The target is a DUF2513 domain-containing protein from the Bacillus subtilis group: MQRDMDLIRKLLIGIVDRDFSSIYNEYSREVIDYHMDLLEQEGYIEYTFKTKSGSTIKGLTWKGHDFLEVIKKDTFWEKIKPELKKHTIPLSFEIIVPFIKEIIARQFSQEK

The starting binder is a nanobody (VHH): EVQLVESGGGLVQAGGSLRLSCVASGITVSDNLLAWYRQPPGNERDWVATIYAGITVYADSVKGRFTVSRDNAKNTLYLQMNSLEPEDTATYYCWDYFSKIWGQGTLVTVSS

Predicted structure:
């Protein structure tokens, strides 16, 4: 299953807004569960409990909130998304955020 | 109707410090991607620093000496400049990435 960075972003927003309705219309449960597992593995989200029969999301961790702040603006997201896909940047905060900082430095040094 | 107004420039001796302010209207500094640029006399405008989503990025020439910050209550962006050198002499501008609006600039002169 391939990582979908748009879905990652939508899930983080959906958890904050407590609204997954559009996500369920676009993505299968299998795809959503895969991406939720990635988010938990990297420490962006937390569950109150998680069992085979069900789960309850506690919310974003403070790391999850910090990451969402970086990626939530649509115009900027459209600039960084291709770079993340092109270079297959890992989802871990300690790698993806420094990579985004480098994108910012390159783009802003070229602005006149 | 976005406006950015810089202030705080002046004459300072080498090794000194100065804090620049950029007061924004028509946008909210916490929701935007803001940057400082500078234009040395007779030269092109160069990127200095960017603040976005709690992260800050600096040009190599100012790392460790300059700090960008914001005060959301005053809707103001700051540039704290320490250990100033004559090469820091320039007109300093703030810039908003999304609106593409520049401020009018504030002159900083660093004397030896």
């Amino acid at each position: 299953m391939q990582r979908d960075m748009d879905l990652i972003r939508k899930l983080l927003i959906g958890i904050v807004d407590r609204d997954f309705s559009s996500i369920y219309n676009e993505y299968s449960r299998e795809v959503i569960d895969y991406h939720m597992d990635l988010l938990e593995q990297e420490g962006y989200i937390e569950y109150t409990f998680k069992t085979k029969s069900g789960s309850t999301i506690k919310g974003l961790t403070w790391k999850g909130h910090d990451f969402l702040e970086v990626i939530k603006k649509d115009t900027f997201w459209e600039k960084i998304k291709p770079e993340l896909k092109k270079h297959t940047i890992p989802l871990s905060f300690e790698i993806i955020v420094p990579f985004i900082k480098e994108i910012i430095a390159r783009q802003f040094s070229q602005e006149k | 109707e976005v406006q950015l107004v810089e202030s705080g420039g002046g004459l300072v001796q080498a090794g000194g410090s100065l804090r620049l302010s950029c007061v924004a209207s028509g946008i909210t500094v916490s929701d935007n991607l803001l940057a400082w640029y500078r234009q040395p006399p007779g030269n092109e405008r160069d990127w200095v620093a960017t603040i976005y989503a709690g992260i800050t990025v600096y040009a190599d020439s100012v790392k460790g000496r300059f700090t960008v910050s914001r005060d959301n209550a005053k809707n103001t962006l700051y540039l704290q400049m320490n250990s100033l050198e004559p090469e820091d002499t320039a007109t300093y501008y703030c810039w908003d990435y999304f609106s593409k609006i520049w401020g009018q600039g504030t002159l900083v002169t660093v004397s030896s």

The site is largely helical, with the target's hydrophobic V70, F76, I104 and F108 flanked by its charged K73, K101 and K112. The nanobody meets it with all three CDR loops and part of its framework. Numbering is sequential along each chain rather than by an antibody scheme. All structures and binding outcomes here are computed, and none is measured.

## Mutant 1: I55L

Is I55L, in the binder's CDR2, a good idea or a bad idea for binding?

Prediction: A good idea, as modelled affinity rises. Isoleucine touches only target K101, whereas leucine also reaches target V70 and V97. Branching farther from the backbone probably lets it cover more hydrophobic surface here, outweighing lost CDR3 contacts with target K79 and F76. This mutant becomes the current lead.

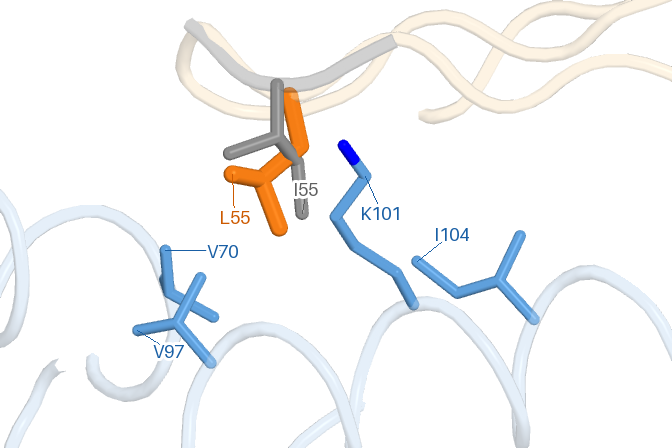
I55L is shown with the old side chain in gray, the new one in orange, and target V70, V97, K101 and I104 in blue. Only one of the repeated predictions is pictured each time, with dashes for its possible hydrogen bonds; some don't hold up in repeat predictions, and the text doesn't count them.

## Mutant 2: L55R, Y97E, F98Y

Does the binder gain or lose affinity with L55R in CDR2 plus Y97E and F98Y in CDR3?

Prediction: It is expected to lose a great deal. In the current lead, L55 lies against target V70, V97 and K101, Y97 against target F108, and F98 against target T75. The mutant cannot be placed reliably, so its contacts are unknown. Putting charges beside hydrophobic surface is a plausible cause, but no single change can be blamed.

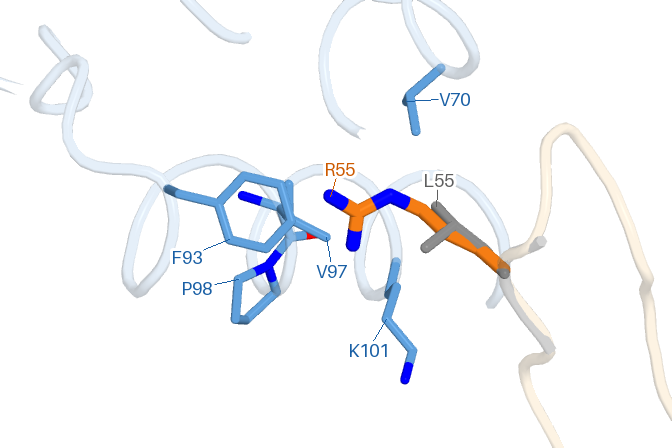
L55R is overlaid on the earlier design's pose, near target V70, F93, V97 and K101.

## Mutant 3: Y52V, A53L, F98V

Is the mutant with Y52V, A53L and F98V worse at binding than the current lead?

Prediction: Yes, it is predicted to be worse. In CDR2, Y52 hydrogen-bonds to the target's V70 backbone and rests against its V70, K73 and F76. Valine has no hydroxyl for that bond and meets only target F76 and I104. Binder L53 keeps target E69 but loses V70, while V98 in CDR3 only grazes the surface. Losing the tyrosine may matter most, though it is not tested alone.

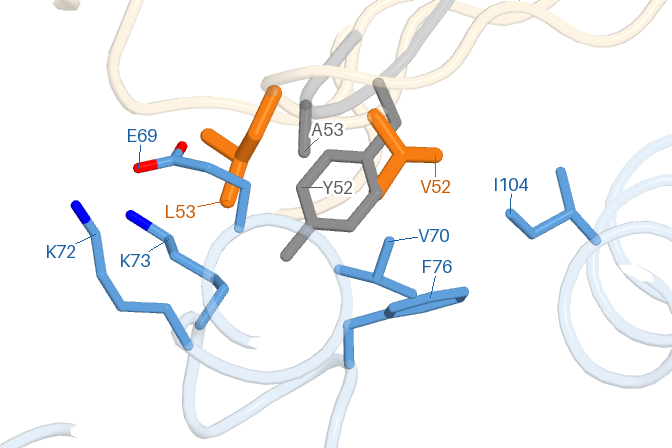
Y52V and A53L appear with target E69, V70, K73, F76 and I104.

## Mutant 4: L33A, G54W

Do L33A in CDR1 and G54W in CDR2 give better affinity than the current lead has?

Prediction: Yes, better computed affinity. Binder G54 makes no lasting contact, but tryptophan spreads over target D66, V70, F93 and V97 and hydrogen-bonds to the D66 backbone. The shorter A33 keeps target F76 and gives up F108, and binder L55 no longer reaches target V97. Covering the hydrophobic patch is the likely benefit, although the two changes are not separated. Both carry forward, joining L55 in the current lead.

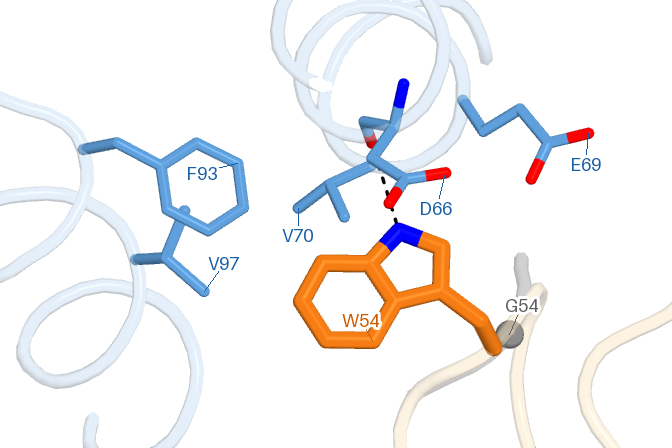
G54W is drawn beside target D66, E69, V70, F93 and V97.

## Mutant 5: Y52V, W54L, W95T

Y52V, W54L and W95T together: good idea or bad idea?

Prediction: Bad idea; predicted binding drops. Three aromatic side chains shrink at once. Binder V52 retains only target F76 and loses the hydrogen bonds, L54 retains only target D66, and T95 in CDR3 lets go of target F108 and E111. A few contacts form elsewhere, but they apparently cannot replace the surface that the rings cover.

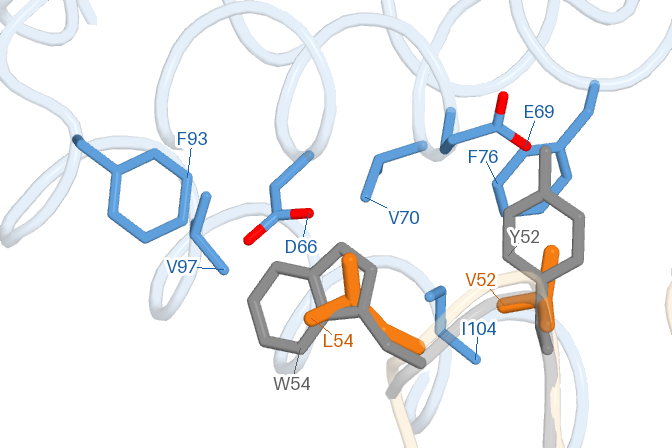
Y52V and W54L are shown among target D66, V70, F76, F93 and V97.

## Mutant 6: N32D, W54G, V57N

Compared with the current lead, is affinity gained or lost with N32D, W54G and V57N?

Prediction: Much of the modelled affinity is lost, and no dependable complex emerges. Binder N32 in CDR1 has no stable contact to lose, but W54 covers the patch around target F93, and V57 in CDR2 touches target A105. Removing the ring while making position 57 polar plausibly strips CDR2 of too much hydrophobic contact.

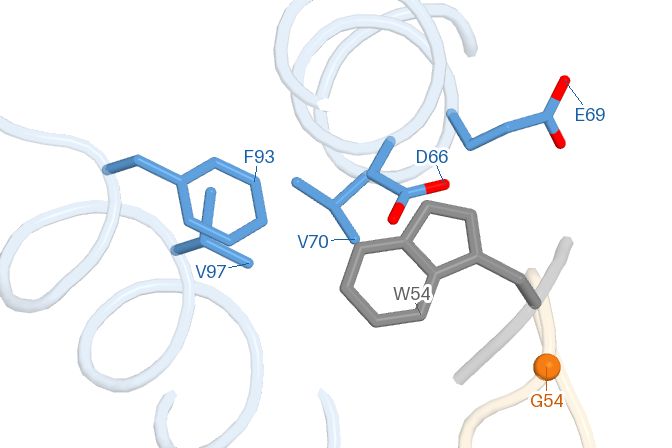
W54G appears with target D66, E69, V70, F93 and V97.

## Mutant 7: V57E

Does the V57E mutant bind less well than the current lead?

Prediction: Yes, its computed binding is weaker. Glutamate keeps valine's contact with target A105 and adds a salt bridge to target K101. In the framework, however, E44 loses its salt bridge to target K112, and W47 loses target A105. The new ion pair may not repay those losses and the cost of drawing a charge out of water.

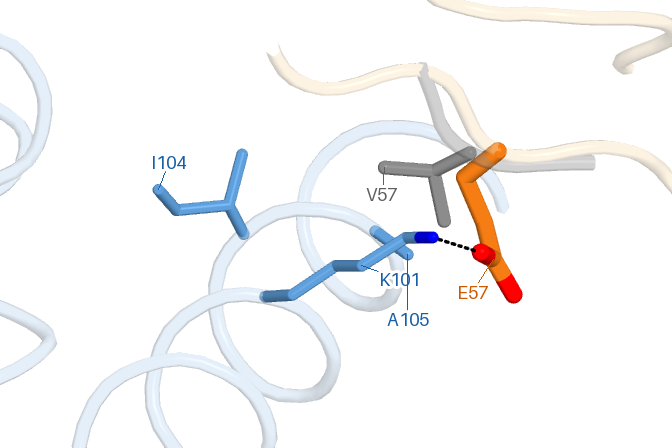
V57E is drawn next to target K101, I104 and A105.

## Mutant 8: W54M

Does W54M improve on the affinity of the current lead?

Prediction: No, predicted affinity is about equal. Methionine still touches target D66, F93 and V97, though it lacks tryptophan's hydrogen bond and its contact with target V70, which binder A53 picks up. This suggests that hydrophobic reach matters more here than the hydrogen bond. The current lead keeps W54.

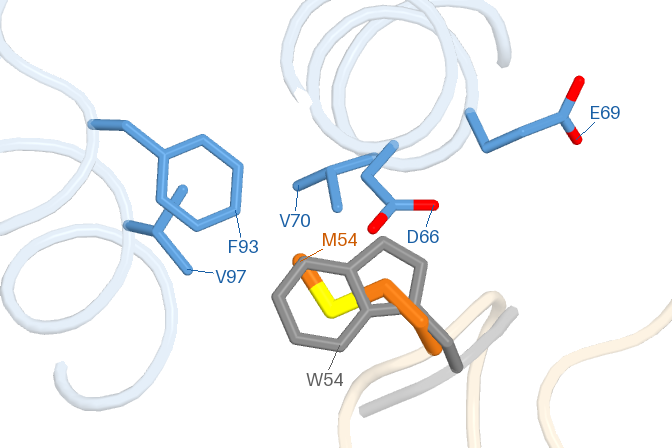
W54M is shown beside target D66, V70, F93 and V97.

## Mutant 9: Y52N, L55M, F98M

Is combining Y52N, L55M and F98M a good or a bad idea for binding?

Prediction: A bad idea, with a steep fall in expected binding. In the current lead, Y52 bonds to the target backbone at E69 and V70, L55 meets target V70 and K101, and F98 meets target K73, T75 and F76. The mutant's placement is too uncertain to show what replaces these contacts. Both methionines remain hydrophobic, so the small, polar N52 is the likeliest cause, though an unproven one.

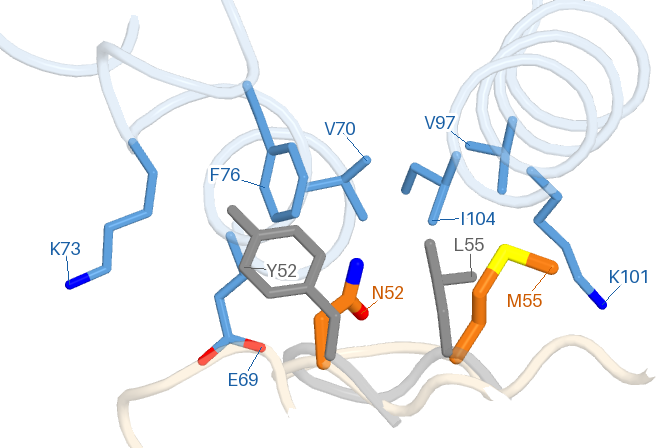
Y52N and L55M are overlaid on the earlier design's pose, with target E69, V70, F76 and K101.

## Mutant 10: T50S

Does T50S, in CDR2, raise or lower affinity relative to the current lead?

Prediction: Neither; modelled affinity is roughly conserved. Serine touches target F108 as threonine does, and binder Y97 gains a contact with target Q107. Threonine's extra methyl group seems to contribute little in this setting. The current lead retains T50.

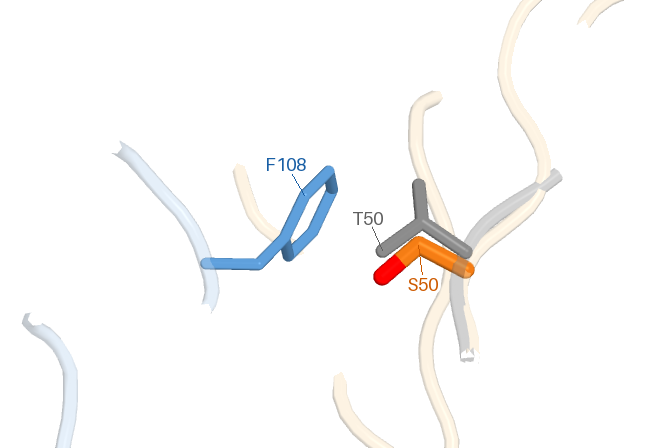
T50S appears alongside target F108.

## Mutant 11: W54R

Is the W54R mutant a poorer binder than the current lead?

Prediction: Yes, it is predicted to be far poorer. Arginine forms a salt bridge with target D66 but gives up tryptophan's packing against target V70, F93 and V97. Since methionine is tolerated here, this single change suggests that the patch needs a nonpolar partner, and that length and a complementary charge are no substitute.

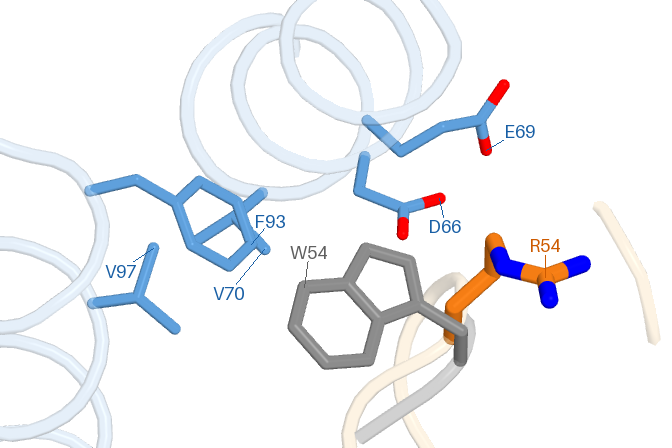
W54R is drawn with target D66, V70, F93 and V97.

## Mutant 12: S30T, L55I, F98L

Do S30T, L55I and F98L give this binder better affinity than the current lead?

Prediction: Yes, computed affinity improves. The changed residues hardly explain why: position 30 in CDR1 still has no steady contact, I55 meets target V70 and K101 as leucine does, and L98 only brushes target T75, giving up phenylalanine's packing.

The gain may come from a shift in how the binder sits. Its Y52 gains a hydrogen bond to the target's W77 backbone, its T50 reaches target I104, and its D31 moves a backbone hydrogen bond from target K73 to T75. All three changes enter the current lead, returning position 55 to its starting residue.

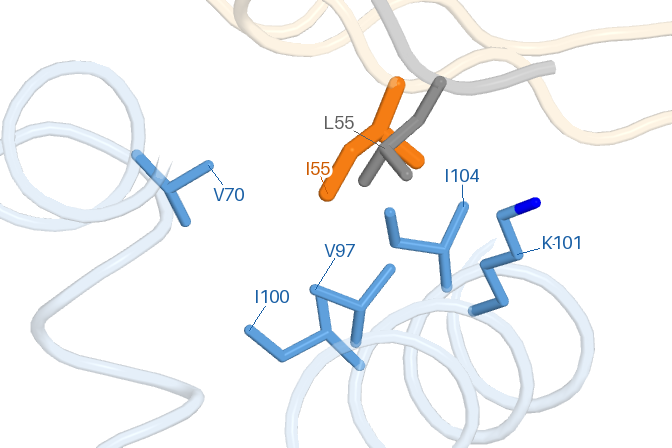
L55I is shown among target V70, V97, I100, K101 and I104.

## Mutant 13: T50F, I55L

T50F with I55L: good idea or bad idea?

Prediction: Bad idea; modelled binding weakens. Binder F50 adds target F76 to threonine's contacts with I104 and F108, while L55 trades target V70 for I104. Meanwhile, binder A33 and A35 lose target F76 and F108, respectively. The bulky ring may crowd its CDR1 neighbors off the surface, but its effect cannot be separated from the leucine's.

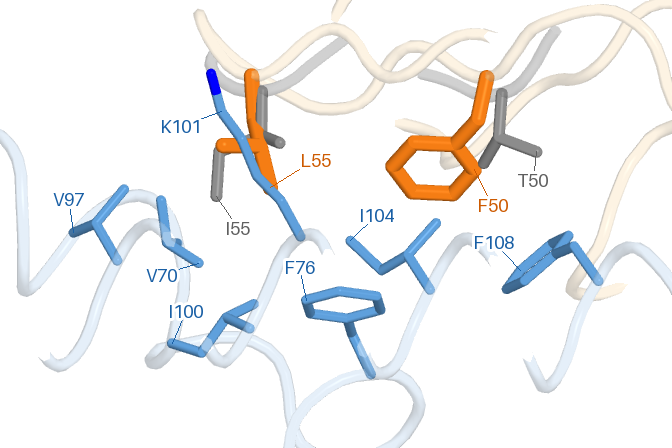
I55L and T50F appear with target V70, F76, K101, I104 and F108.

## Mutant 14: I55L, V57E

Does pairing I55L with V57E gain or lose affinity against the current lead?

Prediction: It loses heavily in predicted affinity. Leucine keeps isoleucine's contacts, and E57 again pairs with target K101 but lacks valine's contact with target I104. The binder's hydrogen bonds to target T75 and W77 disappear, as does the contact between its Y52 and target I80. The pair may undo the current lead's seating, and leucine's earlier benefit could depend on its neighbors.

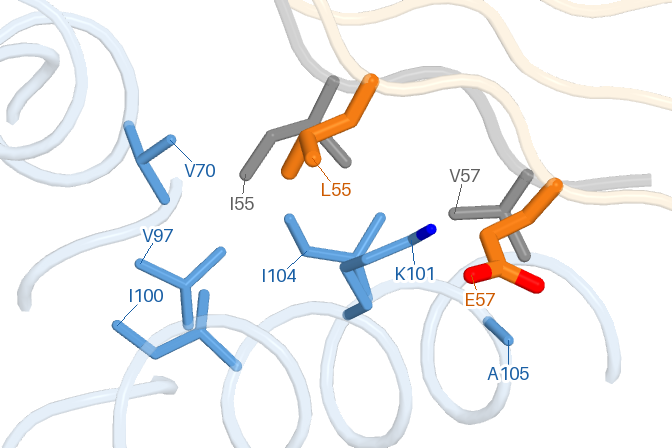
I55L and V57E are drawn beside target V70, K101, I104 and A105.

## Mutant 15: D31Q, N32F

With D31Q and N32F in CDR1, is the binder worse than the current lead?

Prediction: Yes, it is expected to bind much worse, and no trustworthy arrangement is found. In the current lead, D31 makes a salt bridge to target K73 and a backbone hydrogen bond to target T75, which binder N32 just skims. Glutamine removes the charge, and phenylalanine adds bulk beside a polar surface. Either could be responsible.

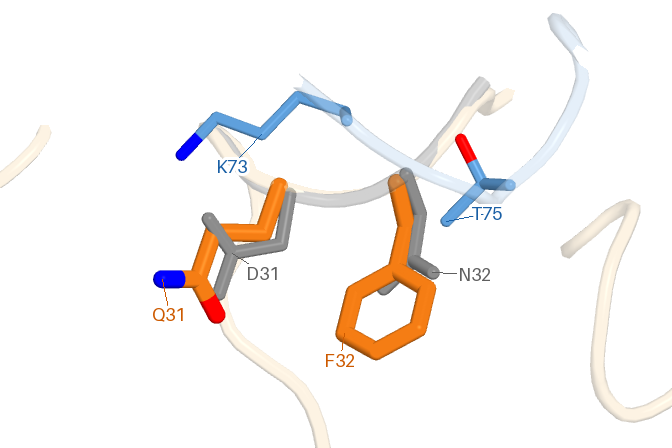
D31Q and N32F are overlaid on the earlier design's pose, near target K73 and T75.

## Mutant 16: T30R, Y52R, I55W

Do T30R, Y52R and I55W yield higher affinity than the current lead has?

Prediction: No, computed affinity is far lower. Binder T30 has no steady contact, but Y52 nestles among target V70, F76, I80 and I104, and I55 rests on target V70 and K101. The mutant's own contacts cannot be read with confidence. Arginine probably suits the hydrophobic surroundings of position 52 poorly, and tryptophan may overfill position 55.

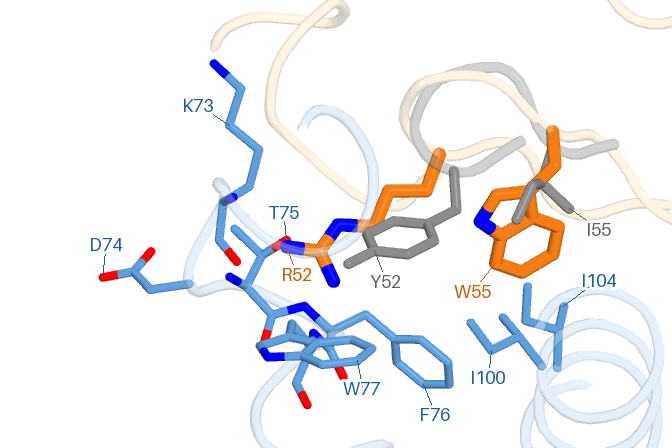
Y52R and I55W are overlaid on the earlier design's pose, with target K73, F76, W77, I100 and I104.

## What the target wants

The best design overall is mutant 12: EVQLVESGGGLVQAGGSLRLSCVASGITVTDNALAWYRQPPGNERDWVATIYAWITVYADSVKGRFTVSRDNAKNTLYLQMNSLEPEDTATYYCWDYLSKIWGQGTLVTVSS

It differs from the start by S30T, L33A, G54W and F98L. It is predicted to bind far better than the starting nanobody, through a confidently modelled interface.

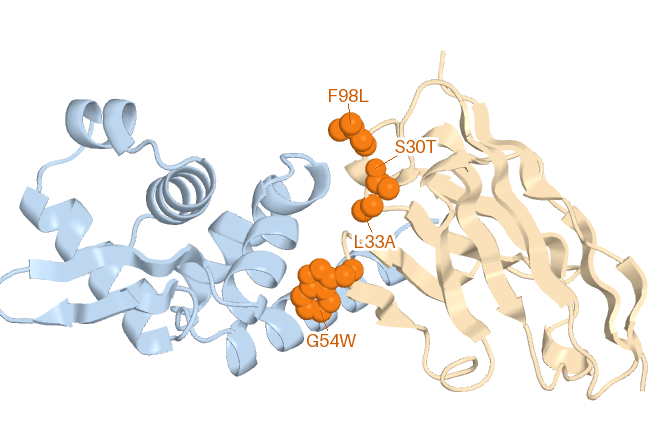
The whole final complex shows the target in pale blue and the binder in pale orange, with side chains that differ from the start as orange spheres.

The predictions favor a largely hydrophobic CDR2. Binder position 54 does best with a long nonpolar side chain, tryptophan or methionine, that reaches target F93 and V97. Tyrosine at 52 combines packing with hydrogen bonds to the target backbone, and every mutant replacing it fares worse, though each carries other changes too. Position 55 suits isoleucine or leucine depending on context, 57 favors valine over glutamate, and 50 accepts a small threonine or serine.

Around this core, the favored design keeps binder D31 paired with target K73 and binder D46 with target K112. Its aromatic Y37, W47, W95 and Y97 gather around target F108. None of these is tested individually.

The predictions argue against arginine at binder position 54 and glutamate at 57, even though each forms a salt bridge. More tentatively, they discourage charge at 52 or 55, bulky rings at 32 or 50, and removing several interface aromatics at once.